Editing a minibinder against ribosomal protein bL25

The target was large ribosomal subunit protein bL25.

Target sequence: MAFKFNAEVRTAQGKGASRRLRHNGQIPAIVYGGSEEPVSIILNHDELNNAQAHESFYSEVITLVVEGKEVAVKVQAMQRHPFKPKLVHIDFKRA

Starting binder sequence: QDWGMEFAKLVRENNGEPEGIYDDLTEFYTQQLAKAARESDAAIRRAKRNFEKYSRLFEEIHEAKMIALGLLPPPNQ

Computed backbone of the complex, before any changes:
């Protein structure tokens, strides 16, 4: 299955920022690795939650569309809420 | 970076409320991971290990709160 997600570069940071993202149905993530600077991004929660139910999500290269540019990544870590059926944060590494 | 001091600060600032604590812990993790990614793979692993450690401490606080509110039974006597 080919995974492709639109992502926004995250501009709001600090206390309360992640809470507001989650209230809006979004999750924060980070893209790092390669020769480029790390980038903090925002993704749609339900899209990622549905996609991560496929085992191939964790093994295959994923395409993120960040400011109109495609970035090839792999999932490095998934942070899940300990008491709610929600994703909290995703770590991506550039492939 | 002193994760213990930051966690204590987050607990205090949120008046011990679990939802706010975890939201702020995750935000701190995001900031630490971005810094670590500029440093080394070892720094990334340390940031991940610390987040796991303090997420477990958060789970203990949340469980204790739920027991105190009567939403979970006390531990086995």
């Amino acid at each position: 299955m080919a995974f492709k997600f639109n992502a926004e570069v995250r501009t709001a940071q600090g206390k309360g920022a992640s809470r507001r993202l989650r209230h809006n149905g979004q999750i924060p993530a980070i893209v790092y690795g390669g020769s480029e600077e790390p980038v903090s991004i925002i993704l749609n929660h339900d899209e990622l939650n549905n996609a991560q139910a496929h085992e191939s999500f964790y093994s295959e290269v994923i395409t993120l569309v960040v400011e109109g540019k495609e970035v090839a990544v792999k999932v490095q870590a998934m942070q899940r809420h300990p008491f709610k059926p929600k994703l909290v944060h995703i770590d991506f590494k550039r492939a | 970076q002193d994760w213990g001091m930051e966690f204590a600060k987050l607990v205090r600032e949120n008046n011990g409320e679990p939802e706010g604590i975890y939201d702020d812990l995750t935000e701190f993790y995001t900031q630490q991971l971005a810094k670590a990614a500029r440093e080394s793979d070892a720094a990334i692993r340390r940031a991940k290990r610390n987040f796991e450690k303090y997420s477990r401490l958060f789970e203990e606080i949340h469980e204790a709160k739920m027991i105190a509110l009567g939403l979970l039974p006390p531990p086995n006597q």

All structures and binding outcomes described here were predicted by computation, and none was measured.

The first variant carried T30H, in the binder's second helix, and its predicted binding was greatly improved. The threonine had rested against target H89 and hydrogen-bonded to it. Histidine kept those contacts, reached target I30 and S40, and hydrogen-bonded to S40, so its ring probably spanned these strands better. Elsewhere, binder E19 and K48 gained salt bridges to target R22 and D91 respectively, and binder Y29 gained a hydrogen bond to target Q79. This variant became the parent, the design on which further edits were made.

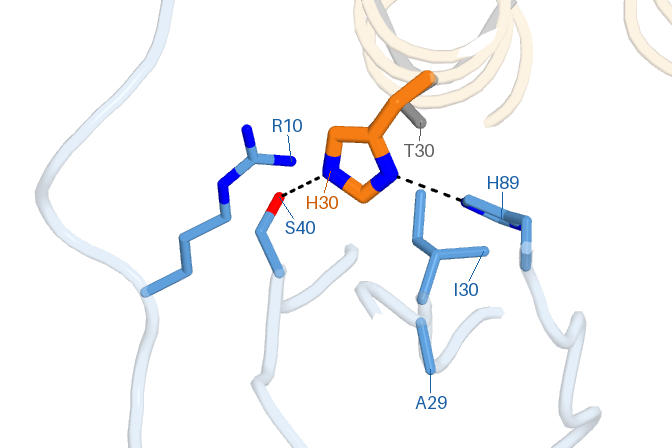
T30H beside target I30, S40 and H89, with the old side chain in gray, the new one in orange and target residues in blue. These views use one predicted model apiece and draw its polar contacts as dashes; the text counts only contacts that most of the models share.

Following E59G, in the third helix, predicted binding was essentially unaltered. The glutamate had lain against target loop residues P82 and F83, whereas glycine only grazed F83, and binder K48 picked up contact with target A77. The glutamate's packing seemed to contribute little. The parent was kept.

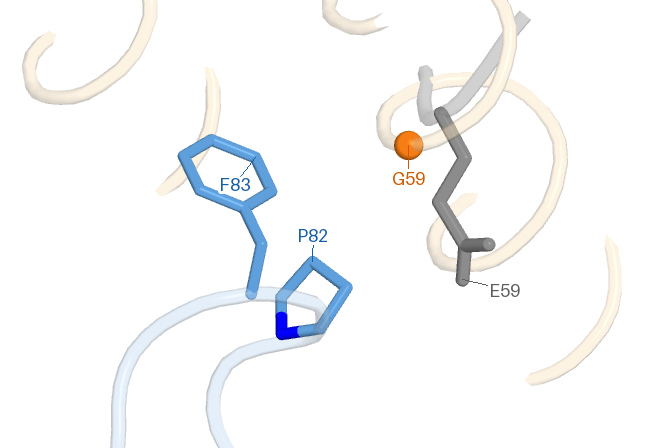
E59G beside target P82 and F83.

Once Q31Y and R38S were introduced together in the second helix, the modelled interaction weakened. Binder Q31 had only brushed target Q13 and G14, and tyrosine found no lasting contact. Binder R38 had formed a salt bridge with target E37 and leaned on P38, while serine offered just a hydrogen bond to E37. Binder E19 also lost its salt bridge to target R22, and binder K48 its hydrogen bond to target Y32. Removing the charge pair at position 38 was a plausible cause, but neither edit was tested alone. Both were dropped.

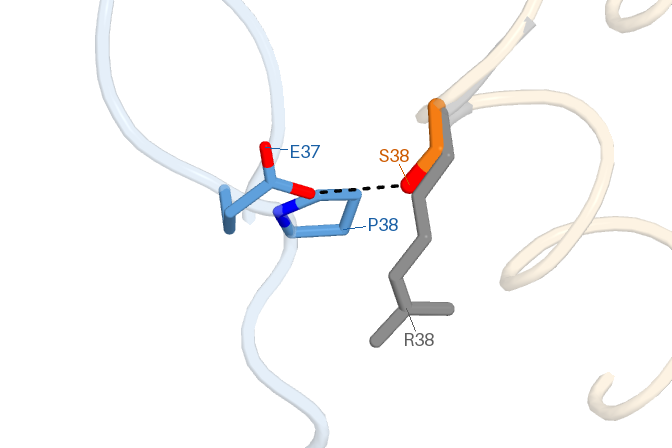
R38S beside target E37 and P38.

With L33K, in the second helix, the binder was predicted to hold the target far more loosely. Leucine had sat against target I30 and Y32, a hydrophobic patch on the strands. The lysine variant could not be placed reliably on the target, perhaps because burying a charge on that patch cost too much. The parent kept L33.

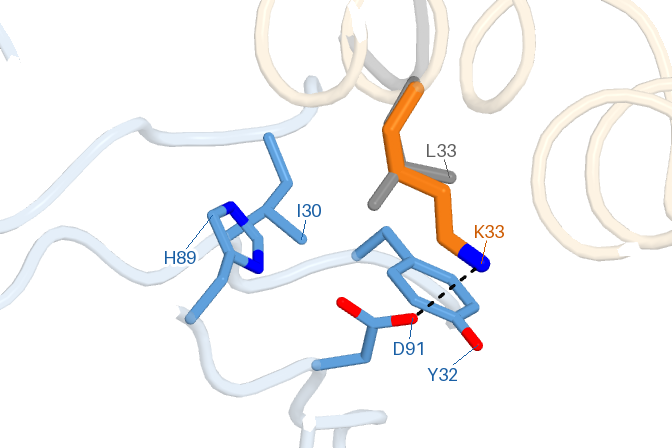
L33K with target I30, Y32, H89 and D91.

With H62I in place in the third helix, the binder was expected to bind about as well as the parent. Histidine and isoleucine both lay against target F83, suggesting that this contact did not require a ring. The edit was not carried forward.

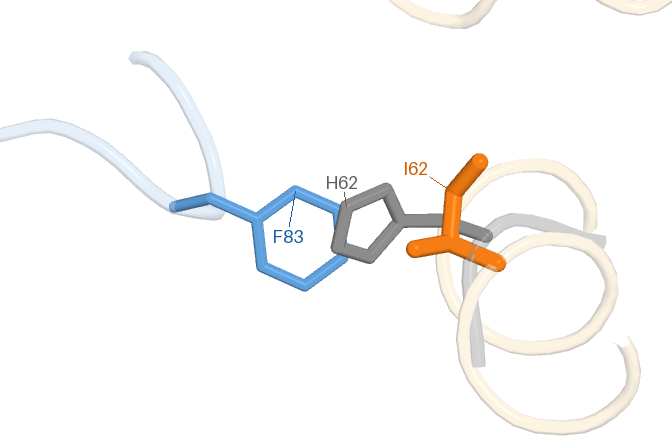
H62I beside target F83.

In predicted binding, the L33R variant was severely impaired. Arginine replaced the leucine that had covered target I30 and Y32, and no dependable bound arrangement emerged. As with lysine, a long, charged side chain seemed a poor match for this nonpolar surface, and leucine stayed.

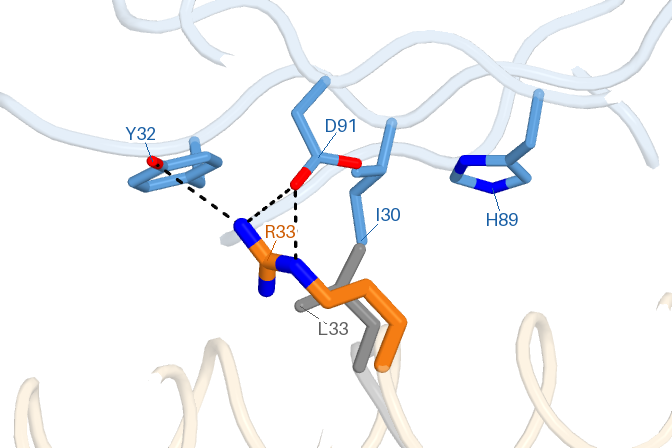
L33R with target I30, Y32, H89 and D91.

Following E19D, early in the second helix, computed binding was much the same. Glutamate had formed salt bridges with target R22 and K84, and the shorter aspartate kept only the link to K84. Binder K48 also lost its bonds to target Y32 and D91. Reaching R22 from here appeared dispensable, but the edit brought no advantage and was left out.

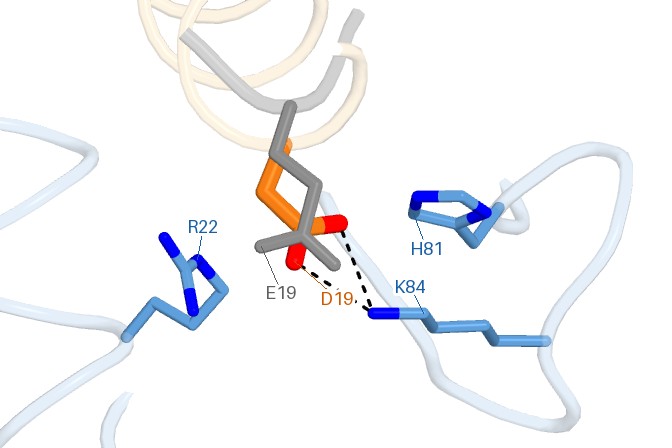
E19D with target R22, H81 and K84.

Once H30W was introduced, the predicted interaction weakened sharply. Histidine had fitted among target I30, S40 and H89, hydrogen-bonding to S40 and H89, while the tryptophan variant had no trustworthy placement. The site probably had room for more than threonine but not for a bulky indole, which also lacks histidine's acceptor nitrogen. H30 was retained.

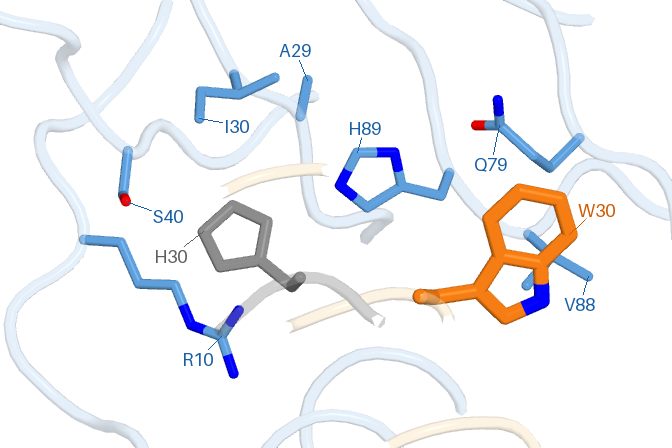
H30W, overlaid on the parent's pose, with target I30, S40 and H89 among the surrounding residues.

With K48R, in the third helix, the binder was predicted to grip the target more tightly. Lysine had hydrogen-bonded to target Y32 and formed a salt bridge with D91. Arginine gave up the hydrogen bond, kept the bridge and settled against target A77, while binder L33 gained contact with target D91. Closer packing against the strands may have supplied the gain. This variant became the parent.

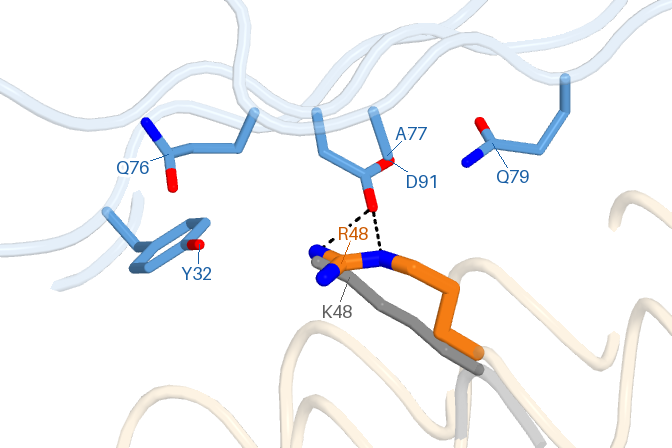
K48R with target Y32, A77 and D91.

With Y22M in the second helix and F58V in the third, the binder was expected to bind much better. Tyrosine had hydrogen-bonded to the backbone of target R80 and touched H81, P82 and V88, of which methionine kept H81 and P82. Phenylalanine had touched target P82 and F83, and valine kept P82. Elsewhere, binder P18 came against target F83 as binder E59 left it, binder F51 reached target V88, and binder D24 formed a salt bridge with target R19.

The edited residues themselves therefore lost contacts. Trimming the aromatic side chains may have let the helices settle better around the target loop, though the gain could not be assigned to either edit alone. Both went into the new parent.

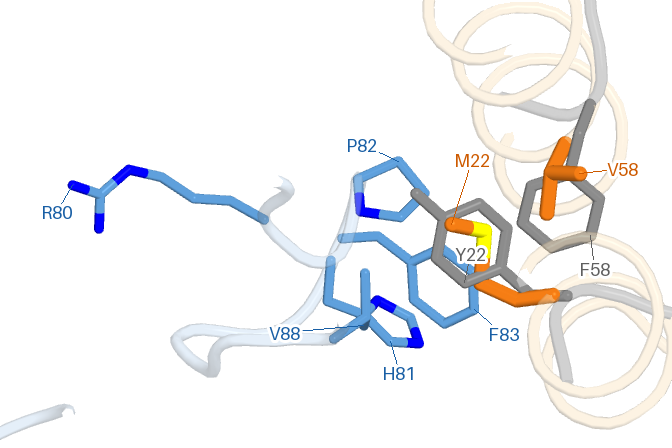
Y22M and F58V with target R80, H81, P82, F83 and V88.

In modelled binding, the Y29F variant was about unchanged. This second-helix tyrosine had hydrogen-bonded to target Q79 and D91. Phenylalanine, lacking the hydroxyl, lost those bonds but still lay against target Q79 and H89. Binder L33 and V58 also slipped from target D91 and P82 respectively. The hydroxyl seemed to add little, possibly because its bonds merely replaced bonds to water. The parent kept Y29.

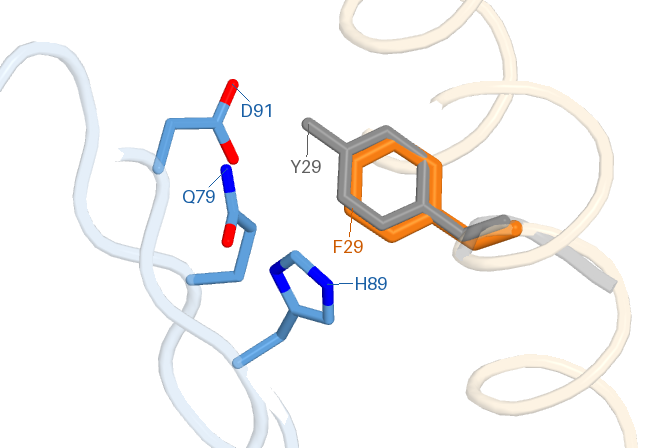
Y29F with target Q79, H89 and D91.

Following Q31N, predicted binding stayed level. Glutamine had skimmed target G14, and asparagine skimmed Q13 instead, while binder R48 gained a hydrogen bond to target Y32. Position 31 appeared to lie at the margin of the interface, and the edit was not kept.

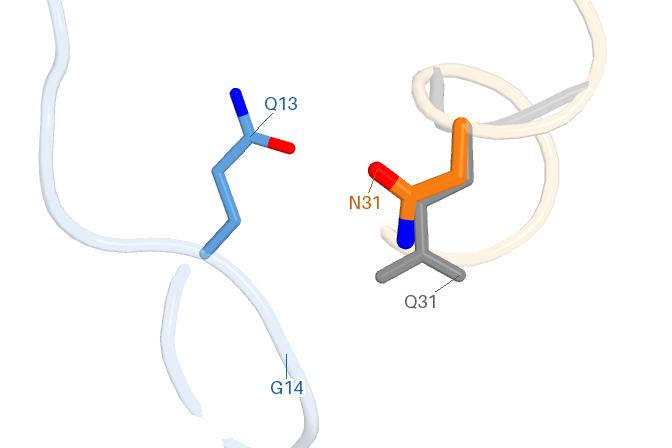
Q31N beside target Q13 and G14.

Once R48E was introduced, the computed interaction became far weaker. Arginine had rested on target A77 and paired with D91, but the glutamate variant found no convincing position on the target. Reversing the charge probably set up repulsion with D91. R48 remained.

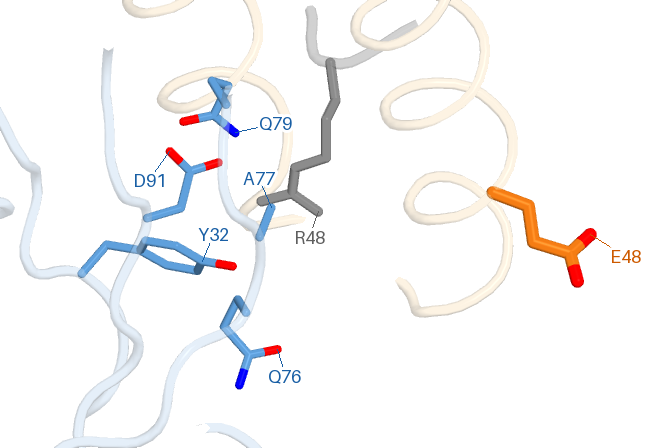
R48E, overlaid on the parent's pose, with target Y32, A77 and D91.

With E59D, the binder was predicted to bind much as before. Both acids touched target P82. Binder R48 gained a hydrogen bond to target Y32, and binder V58 lost contact with target P82. Together with the glycine variant, this suggested a tolerant position. The parent was unchanged.

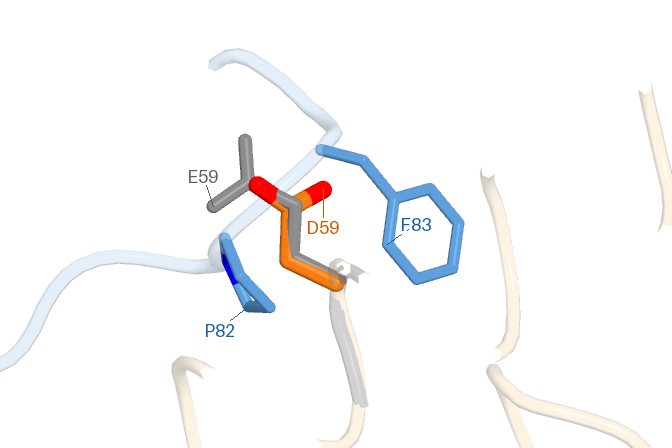
E59D beside target P82 and F83.

With R48L in place, the binder was expected to bind about equally well. Leucine could not form the salt bridge to target D91, but it kept contact with A77 and added Q79. Binder Y29 gained packing against target D91, while binder F51 lost target V88. A positive charge was thus apparently optional here, with nonpolar packing able to stand in for it. The parent kept arginine.

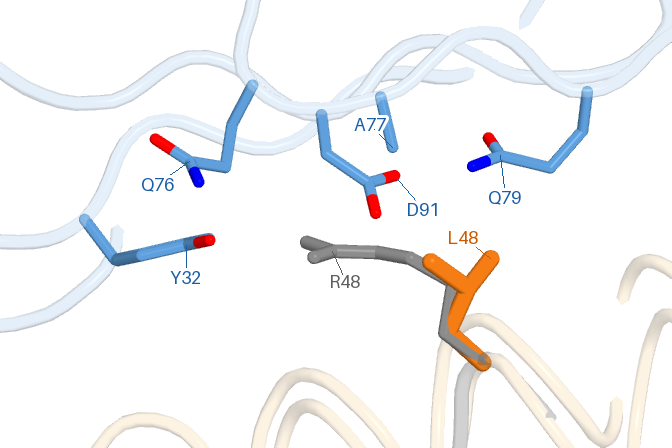
R48L with target A77, Q79 and D91.

In predicted binding, the variant combining I44A and V58A, both in the third helix, was about unchanged. Isoleucine had rested on target Y32 and valine on target P82, whereas the alanines only grazed Y32 and F83 respectively. New contacts may have compensated: binder D41 formed a salt bridge with target K93, binder R48 hydrogen-bonded to target Y32, and binder Y29 pressed against target D91. Neither edit was kept.

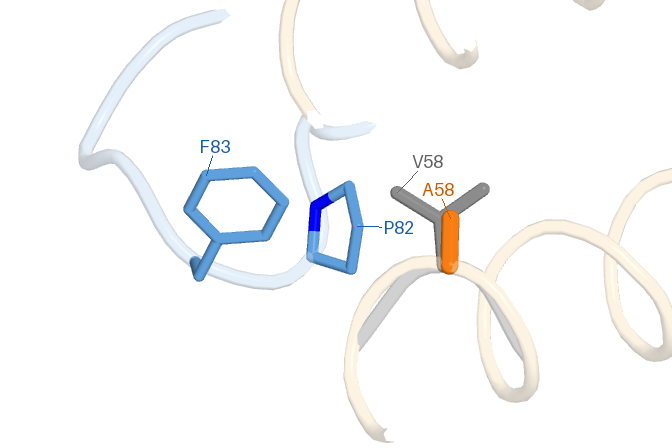
V58A beside target P82 and F83.

The best design overall carried Y22M, T30H, K48R and F58V. It was predicted to bind far better than the starting binder, and its interface was modelled with confidence.

Final binder sequence: QDWGMEFAKLVRENNGEPEGIMDDLTEFYHQQLAKAARESDAAIRRARRNFEKYSRLVEEIHEAKMIALGLLPPPNQ

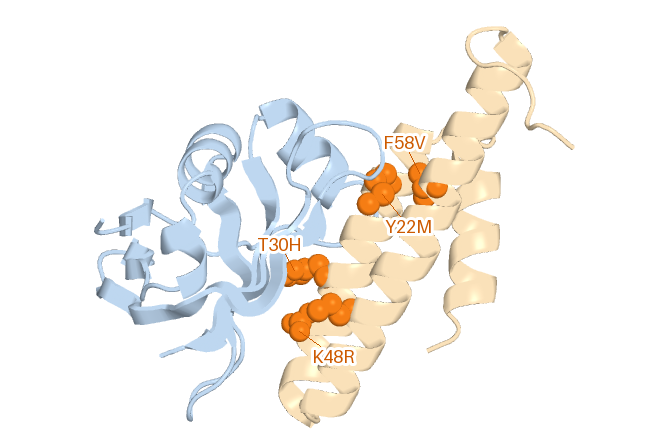
The whole final complex, with the target in pale blue, the binder in pale orange and the side chains that differ from the start as orange spheres.

The predictions favored a binder whose second helix fitted closely against the target's strands, with histidine at position 30 bonding to target S40 and H89, and leucine at 33 covering target I30. Either tyrosine or phenylalanine served at 29. Arginine or leucine suited position 48 beside target A77, and the smaller pair of methionine at 22 and valine at 58 was preferred near target P82. Arginine at 38, facing target E37, seemed worth keeping, although it was only changed alongside another edit. Binder acids D23, D24 and E27 met the basic patch of target R10, R19 and R22, but their importance went untested.

Binder positions 19, 44, 59 and 62 tolerated the substitutions tried. The predictions argued most strongly against a positive charge at 33, a side chain as bulky as tryptophan at 30, and a negative charge at 48 next to target D91.